# Side-chain swaps in a minibinder against a phosphopantetheine-binding protein

The target was a phosphopantetheine-binding protein from Ktedonobacter, possibly a single domain of it.

Target sequence: MAKDSGQATVSSRVYEILRPYAEGIALTPETHLSDDLNIDSIELVEVGVALEKEFSNKRFTITGLKSCPTVQDLVKLVEQTVAAEQVQSV

Starting binder: QSRLTERQARKAAREAYRAEYEEIIDLIDQLGESEEGRRFREAFARLRRERYDNPEAIRRFRRELRRR

Predicted structure:
């Protein structure tokens, strides 16, 4: 049974955060953040901040984001972080 | 229309300050998952318009980070 679909999926929320950087390029799981979207370290900070605002009790460091070459890798990182249920409402 | 997008224009403008930005990113990342780290990441994202229009704002931000 689908579990906890109370809001948009994590995947869809990550895609919306990346959309301004895609500038009309199709976002697929295989899309490379650096090579295809030209996201650099500076923009990764912006992405991380957007993720922290979207998932307010979670933290996304630049080192962690750099370990995600593709959109799917980033989605997996975010899904794992959210699923950990580390800190509720603090 | 061969104009750069706004994003591409911002990227080009900030290349003159890449070394400062990379230092800022490194300093922020040293704060890790702390609440202070989150606050500086958020403040850096807010600086984005000022940073490619205002190098003094970039240096002020870096000074604040170094002071902590």
């Amino acid at each position: 049974m689908a579990k906890d679909s109370g809001q948009a999926t994590v995947s869809s929320r990550v895609y919306e955060i990346l959309r301004p950087y895609a500038e009309g390029i199709a976002l697929t799981p295989e899309t490379h953040l650096s090579d295809d979207l030209n996201i650099d370290s500076i923009e990764l900070v912006e992405v991380g901040v957007a993720l922290e605002k979207e998932f307010s009790n979670k933290r996304f460091t630049i080192t962690g984001l750099k370990s995600c070459p593709t959109v799917q890798d980033l989605v997996k990182l975010v899904e794992q972080t959210v699923a950990a249920e580390q800190v509720q409402s603090v | 229309q061969s104009r750069l997008t706004e994003r591409q224009a911002r990227k080009a403008a900030r290349e003159a300050y890449r070394a400062e930005y990379e230092e800022i990113i490194d300093l922020i990342d040293q704060l890790g998952e702390s609440e202070e780290g989150r606050r500086f990441r958020e403040a850096f994202a807010r600086l984005r318009r000022e940073r490619y229009d205002n190098p003094e704002a970039i240096r002020r931000f870096r000074r604040e980070l170094r002071r902590r």

Every structure and binding outcome here came from computation rather than measurement.

## R41D

R41, in the binder's second helix, formed a salt bridge with target E52, rested against V45 and I62, and lay near the target's positive R59. Introduced into the binder, R41D severely compromised predicted affinity. The variant could not be placed reliably on the target and was discarded. Reversing the charge probably turned attraction to E52 into repulsion.

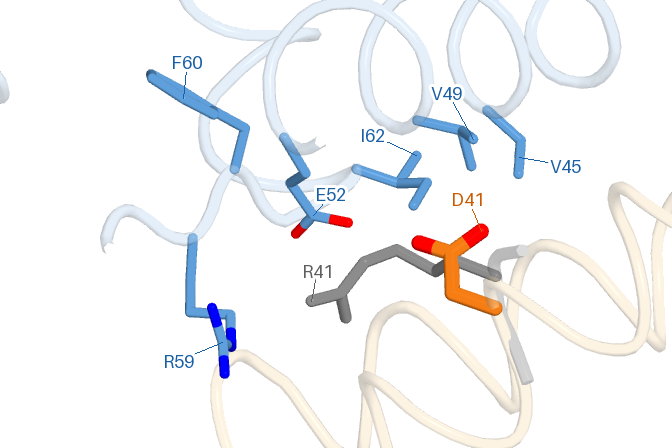
R41D laid onto the earlier design's pose near target V45, E52, R59 and I62, with the old side chain gray, the new one orange and target residues blue. Here and below, any dashes link polar atoms that lie close in one sampled model; a bond that most other predictions lack is treated as absent in the text.

## E22R

E22, in the binder's first helix, only grazed target S41. Calculations indicated that E22R strongly disfavored complex formation. No dependable binding arrangement emerged, and the swap was dropped. So faint an original contact did not explain so large a loss.

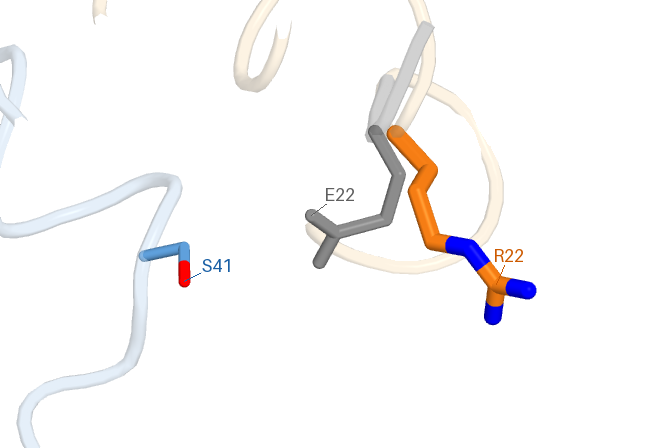
E22R laid onto the earlier design's pose beside target S41.

## R7Y

Binder R7, in the first helix, hydrogen-bonded to the backbone of target Y21, L37 and N38 and formed salt bridges with E23 and E43. As modelled, R7Y was essentially a non-event for binding, and it was not kept. Tyrosine retained only packing against target E23, and binder K11 and D29 lost some contacts. Binder R14, however, gained hydrogen bonds to target N38, which may have compensated.

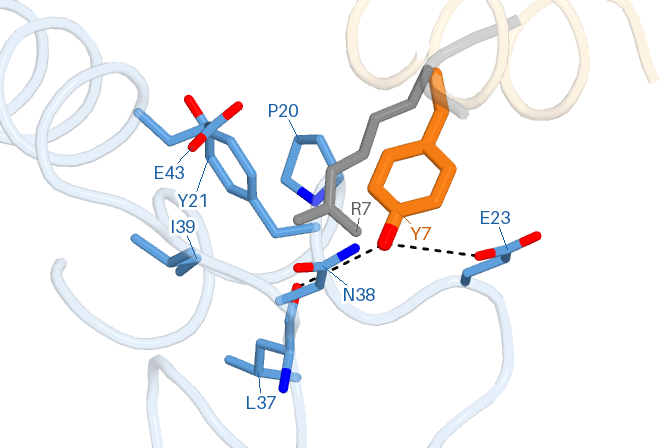
R7Y with target Y21, E23, L37, N38 and E43.

## I25E

Binder I25, in the first helix, nestled among target S41, I42, V45 and I62. With I25E, the binder's predicted hold loosened, so isoleucine stayed. Glutamate packed against I42 alone, and binder D29 lost its contacts with target I62. A negative charge was probably costly to bury in this largely nonpolar patch.

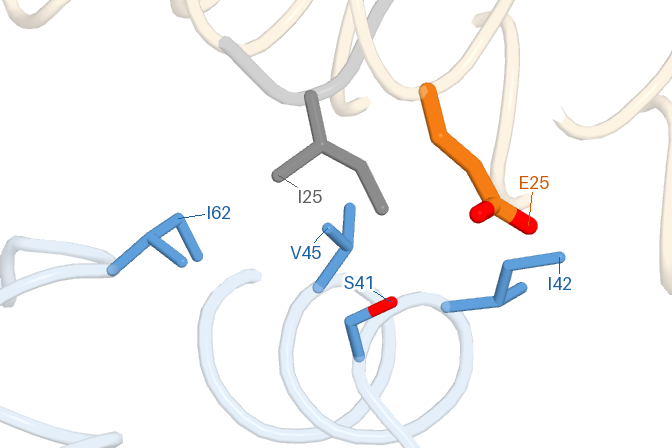
I25E among target S41, I42, V45 and I62.

## R7K/R41I

This variant replaced binder R7, which bonded to the target backbone and to E23 and E43, and binder R41, the partner of target E52. Against the working design, still the starting sequence, it was predicted to bind far more weakly. It had no reliable modelled placement and was set aside. Isoleucine could not form a salt bridge, and lysine offered fewer hydrogen-bond donors than arginine, so either swap could have contributed.

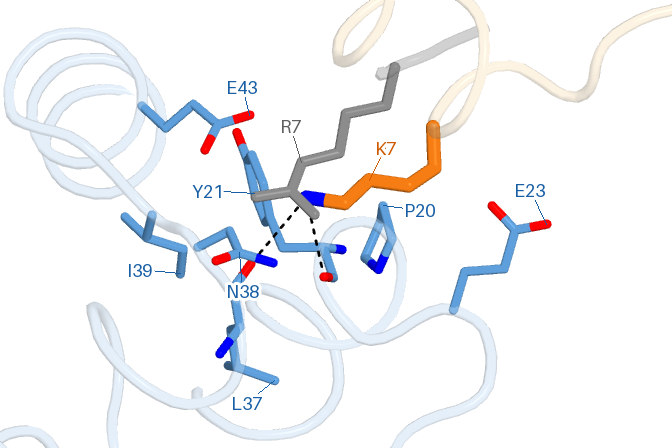
R7K near target Y21, E23, L37, N38 and E43.

## K11R/E42G

Binder K11, in the first helix, paired with target D40 and E43 and bonded to the N38 backbone. Binder E42, in the second, skimmed target V49 and K53. Together, the swaps reduced predicted affinity, and neither was retained.

R11 merely brushed target L37 and N38, so conserving the charge had not conserved the salt bridges. G42 made only faint contact with target V49. Both the lost charge pairs and glycine's tendency to destabilize helices were plausible causes.

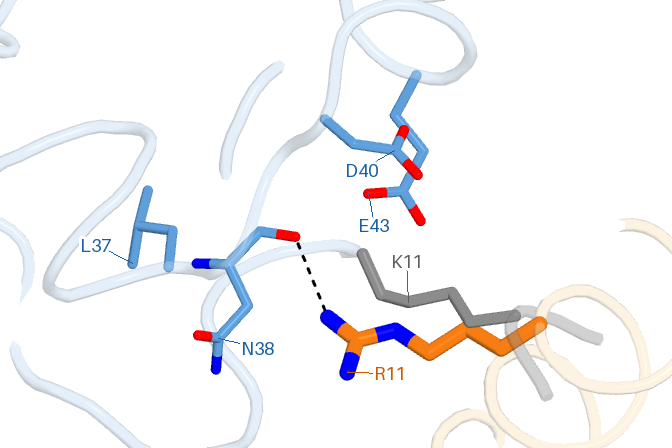
K11R with target L37, N38, D40 and E43.

## E33A/R48F

E33, in the binder's loop, lay against target R59, while binder R48, in the second helix, formed a salt bridge with target E46. Calculations indicated that E33A/R48F favored complex formation, and it became the working design.

A33 still touched R59, and F48 settled against target I42. Covering that hydrophobic side chain with a ring may have outweighed the loss of salt bridges, including one between binder R14 and target E43. Neither swap was tested alone, so the gain belonged to the pair.

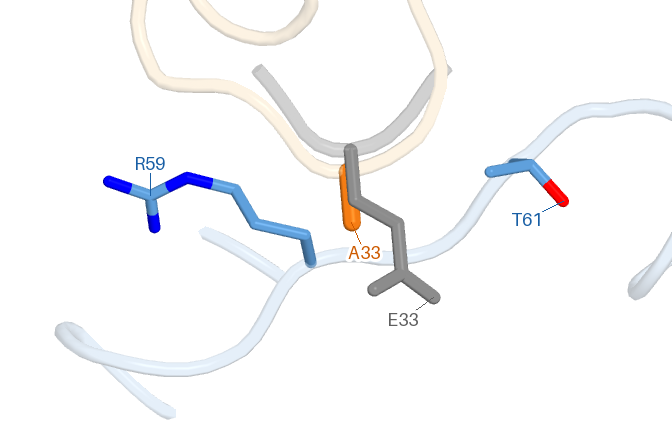
E33A beside target R59 and T61.

## R41A/E42Y

In the new working design, binder R41 paired with target E52, while binder E42 touched target V49 and paired with K53. By prediction, R41A/E42Y was a heavy loss for binding, and it was rejected. A41 scarcely reached target V45 and V49, while Y42 lay against V49 and K53. The tyrosine's packing apparently could not make up for the neighboring salt bridges that had been removed.

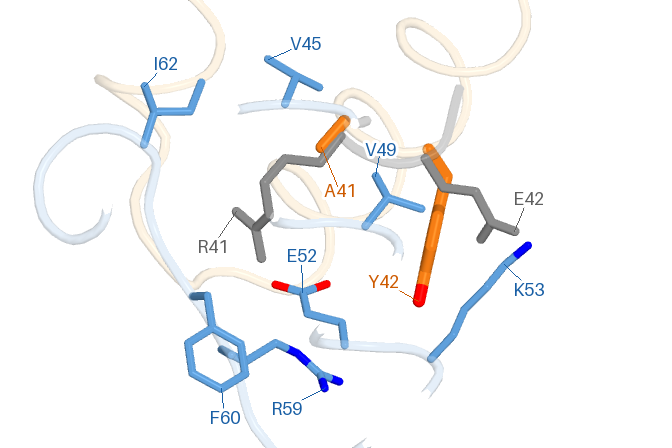
R41A/E42Y with target V45, V49, E52 and K53.

## I25V/R41F

Binder I25 contacted target S41, I42 and I62, and binder R41 supplied the bridge to target E52. With I25V/R41F, the modelled hold loosened greatly, and the working design stood. The smaller valine kept only I62, whereas F41 spread across target V45, G48, V49, E52 and I62. Broad nonpolar contact seemed a poor substitute for the charge pair, although valine may have shared the blame.

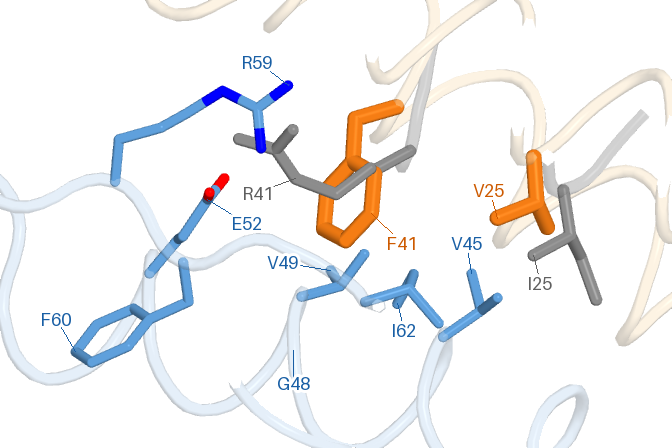
I25V/R41F near target V45, G48, V49, E52 and I62.

## S34T

S34, in the binder's loop, made only glancing contact with target R59. The S34T variant and the working design were predicted to bind about equally, and serine remained. Threonine touched R59 just as lightly, suggesting that its extra methyl group had little to engage.

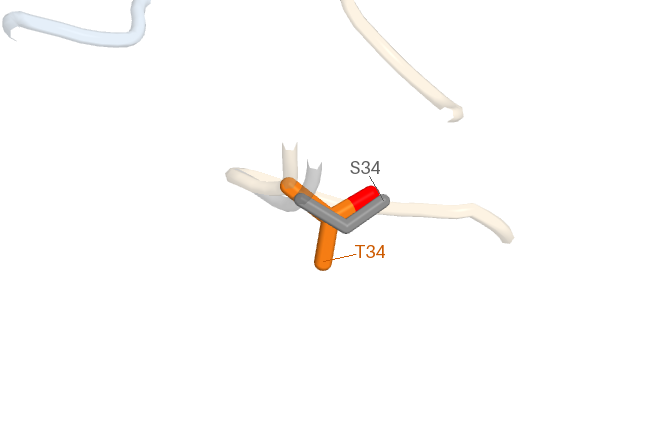
S34T, with no target residue close enough to be drawn.

## R41Y

Here binder R41, the partner of target E52, was swapped alone. Introducing R41Y sharply lowered computed affinity, and the variant was dropped. Tyrosine leaned on target V45 and I62, while binder A33 and E35 lost their contacts with target R59. Binder E42 also came close to target E52, so removing the positive charge may have left these acids repelling each other.

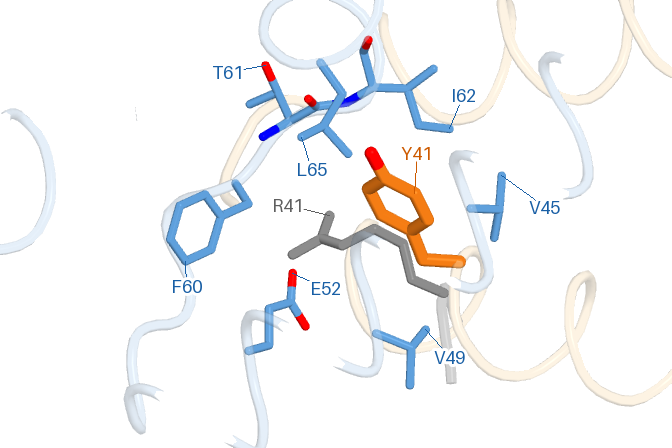
R41Y with target V45, E52 and I62.

## I25Q

Binder I25 sat against target S41, I42 and I62. Calculations indicated that I25Q was roughly neutral toward complex formation, and it was not adopted. Glutamine preserved the I62 contact and hydrogen-bonded to S41. Its contrast with the similarly sized glutamate suggested that this position tolerated polarity better than negative charge, though the two were tried in different working designs.

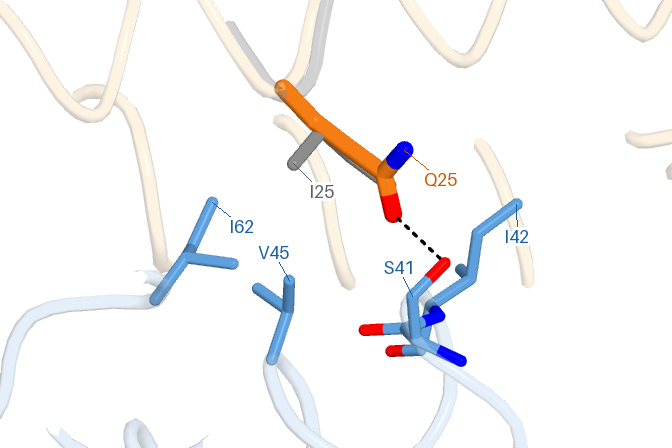
I25Q among target S41, I42, V45 and I62.

## R41W

Binder R41, paired with target E52 and close to R59, was next exchanged for tryptophan. As modelled, R41W was a major loss for binding, and arginine stayed. The indole lay against target G48, E52 and I62, but the E52 salt bridge vanished, as did the one from binder E35 to target R59. Added bulk again appeared unable to replace charge pairing.

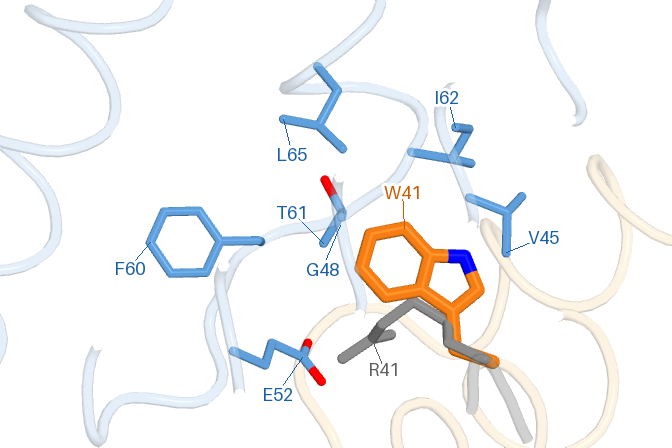
R41W near target G48, E52 and I62.

## R14F

Binder R14, in the first helix, formed a salt bridge with target D40 and rested on D40 and I42. With R14F, the predicted hold tightened, and the swap joined E33A/R48F in the working design. Phenylalanine gave up the bridge but kept the I42 contact. Its ring probably covered that nonpolar surface better, while binder K11 remained available to pair with the nearby acids.

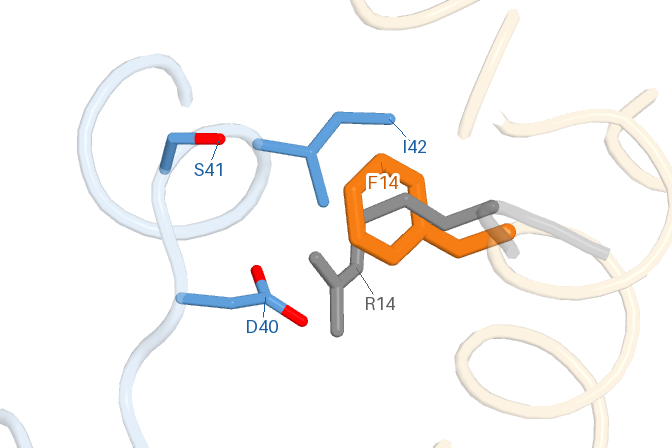
R14F beside target D40, S41 and I42.

## R7W

Binder R7 still bonded to the backbone of target Y21, L37 and N38 and paired with E23 and E43. Compared with the working design, the R7W variant was predicted to bind more weakly, and it was discarded. Tryptophan only brushed target N38 and E43. Unlike tyrosine earlier, it drew no compensating bonds from elsewhere, perhaps because binder position 14 now held phenylalanine.

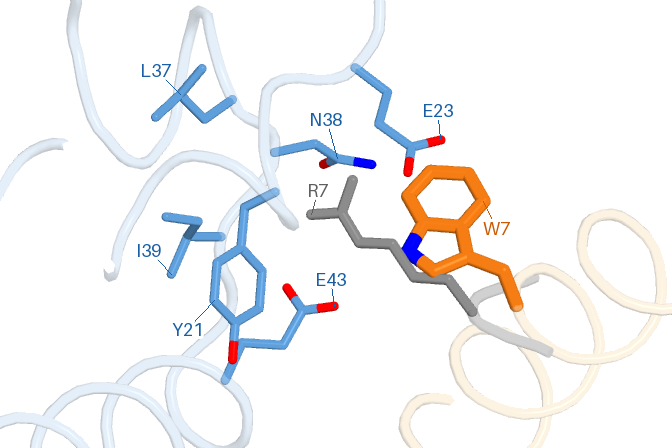
R7W with target Y21, E23, L37, N38 and E43.

## F44L

Binder F44, in the second helix, pressed against target I42 and V45. Introduced into the binder, F44L improved predicted affinity and was carried forward. Leucine kept both contacts, and binder I25 regained a contact with target V45 that had disappeared with E33A/R48F. The smaller side chain may have let the hydrophobic cluster fit together more closely.

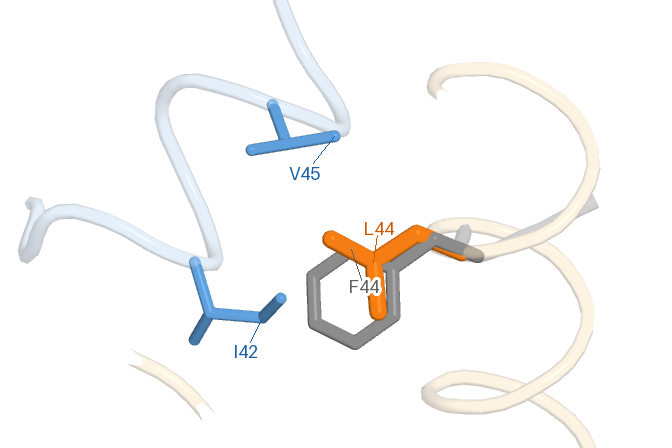
F44L against target I42 and V45.

## R14F/E33A/F44L/R48F

The best design combined these four swaps. Its interface was modelled with confidence, and it was predicted to bind far better than the starting binder.

Final binder: QSRLTERQARKAAFEAYRAEYEEIIDLIDQLGASEEGRRFREALARLFRERYDNPEAIRRFRRELRRR

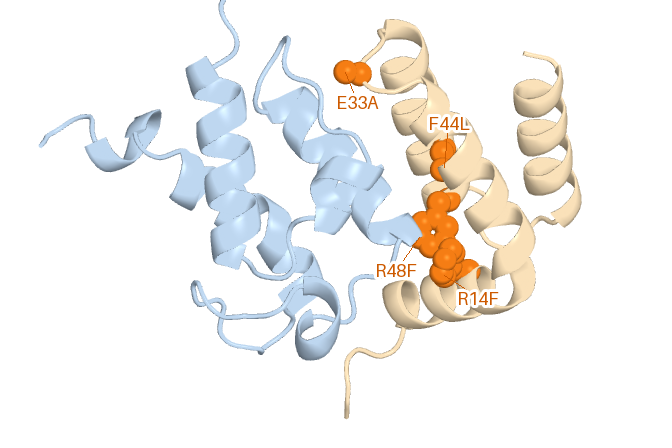
The final complex, with the target pale blue, the binder pale orange and the side chains changed by R14F/E33A/F44L/R48F as orange spheres.

## What the target wanted from a binder

The predictions favored hydrophobic cover over target I42, V45 and I62, supplied by binder F14, Y21, I25, L44 and F48. Phenylalanine outperformed arginine at position 14, and leucine outperformed phenylalanine at 44, while F48 was assessed only together with A33. Position 25 accepted isoleucine or glutamine.

Around that patch, the predictions favored specific polar partners. Foremost was binder R41 opposite target E52: every variant lacking it fared far worse, whether the replacement was acidic, small, aliphatic or aromatic. Binder R7 and K11 suited the target's acidic region around D40 and E43 and its nearby backbone. Binder D29 bonded to target I62 and T63, and binder E35 paired with target R59, although neither binder position was varied.

The predictions argued against replacing binder R41 and against glutamate at 25, arginine at 22, tryptophan at 7 and the K11R/E42G pair. Trading a salt bridge for an aromatic ring accompanied gains beside target I42 but large losses opposite target E52.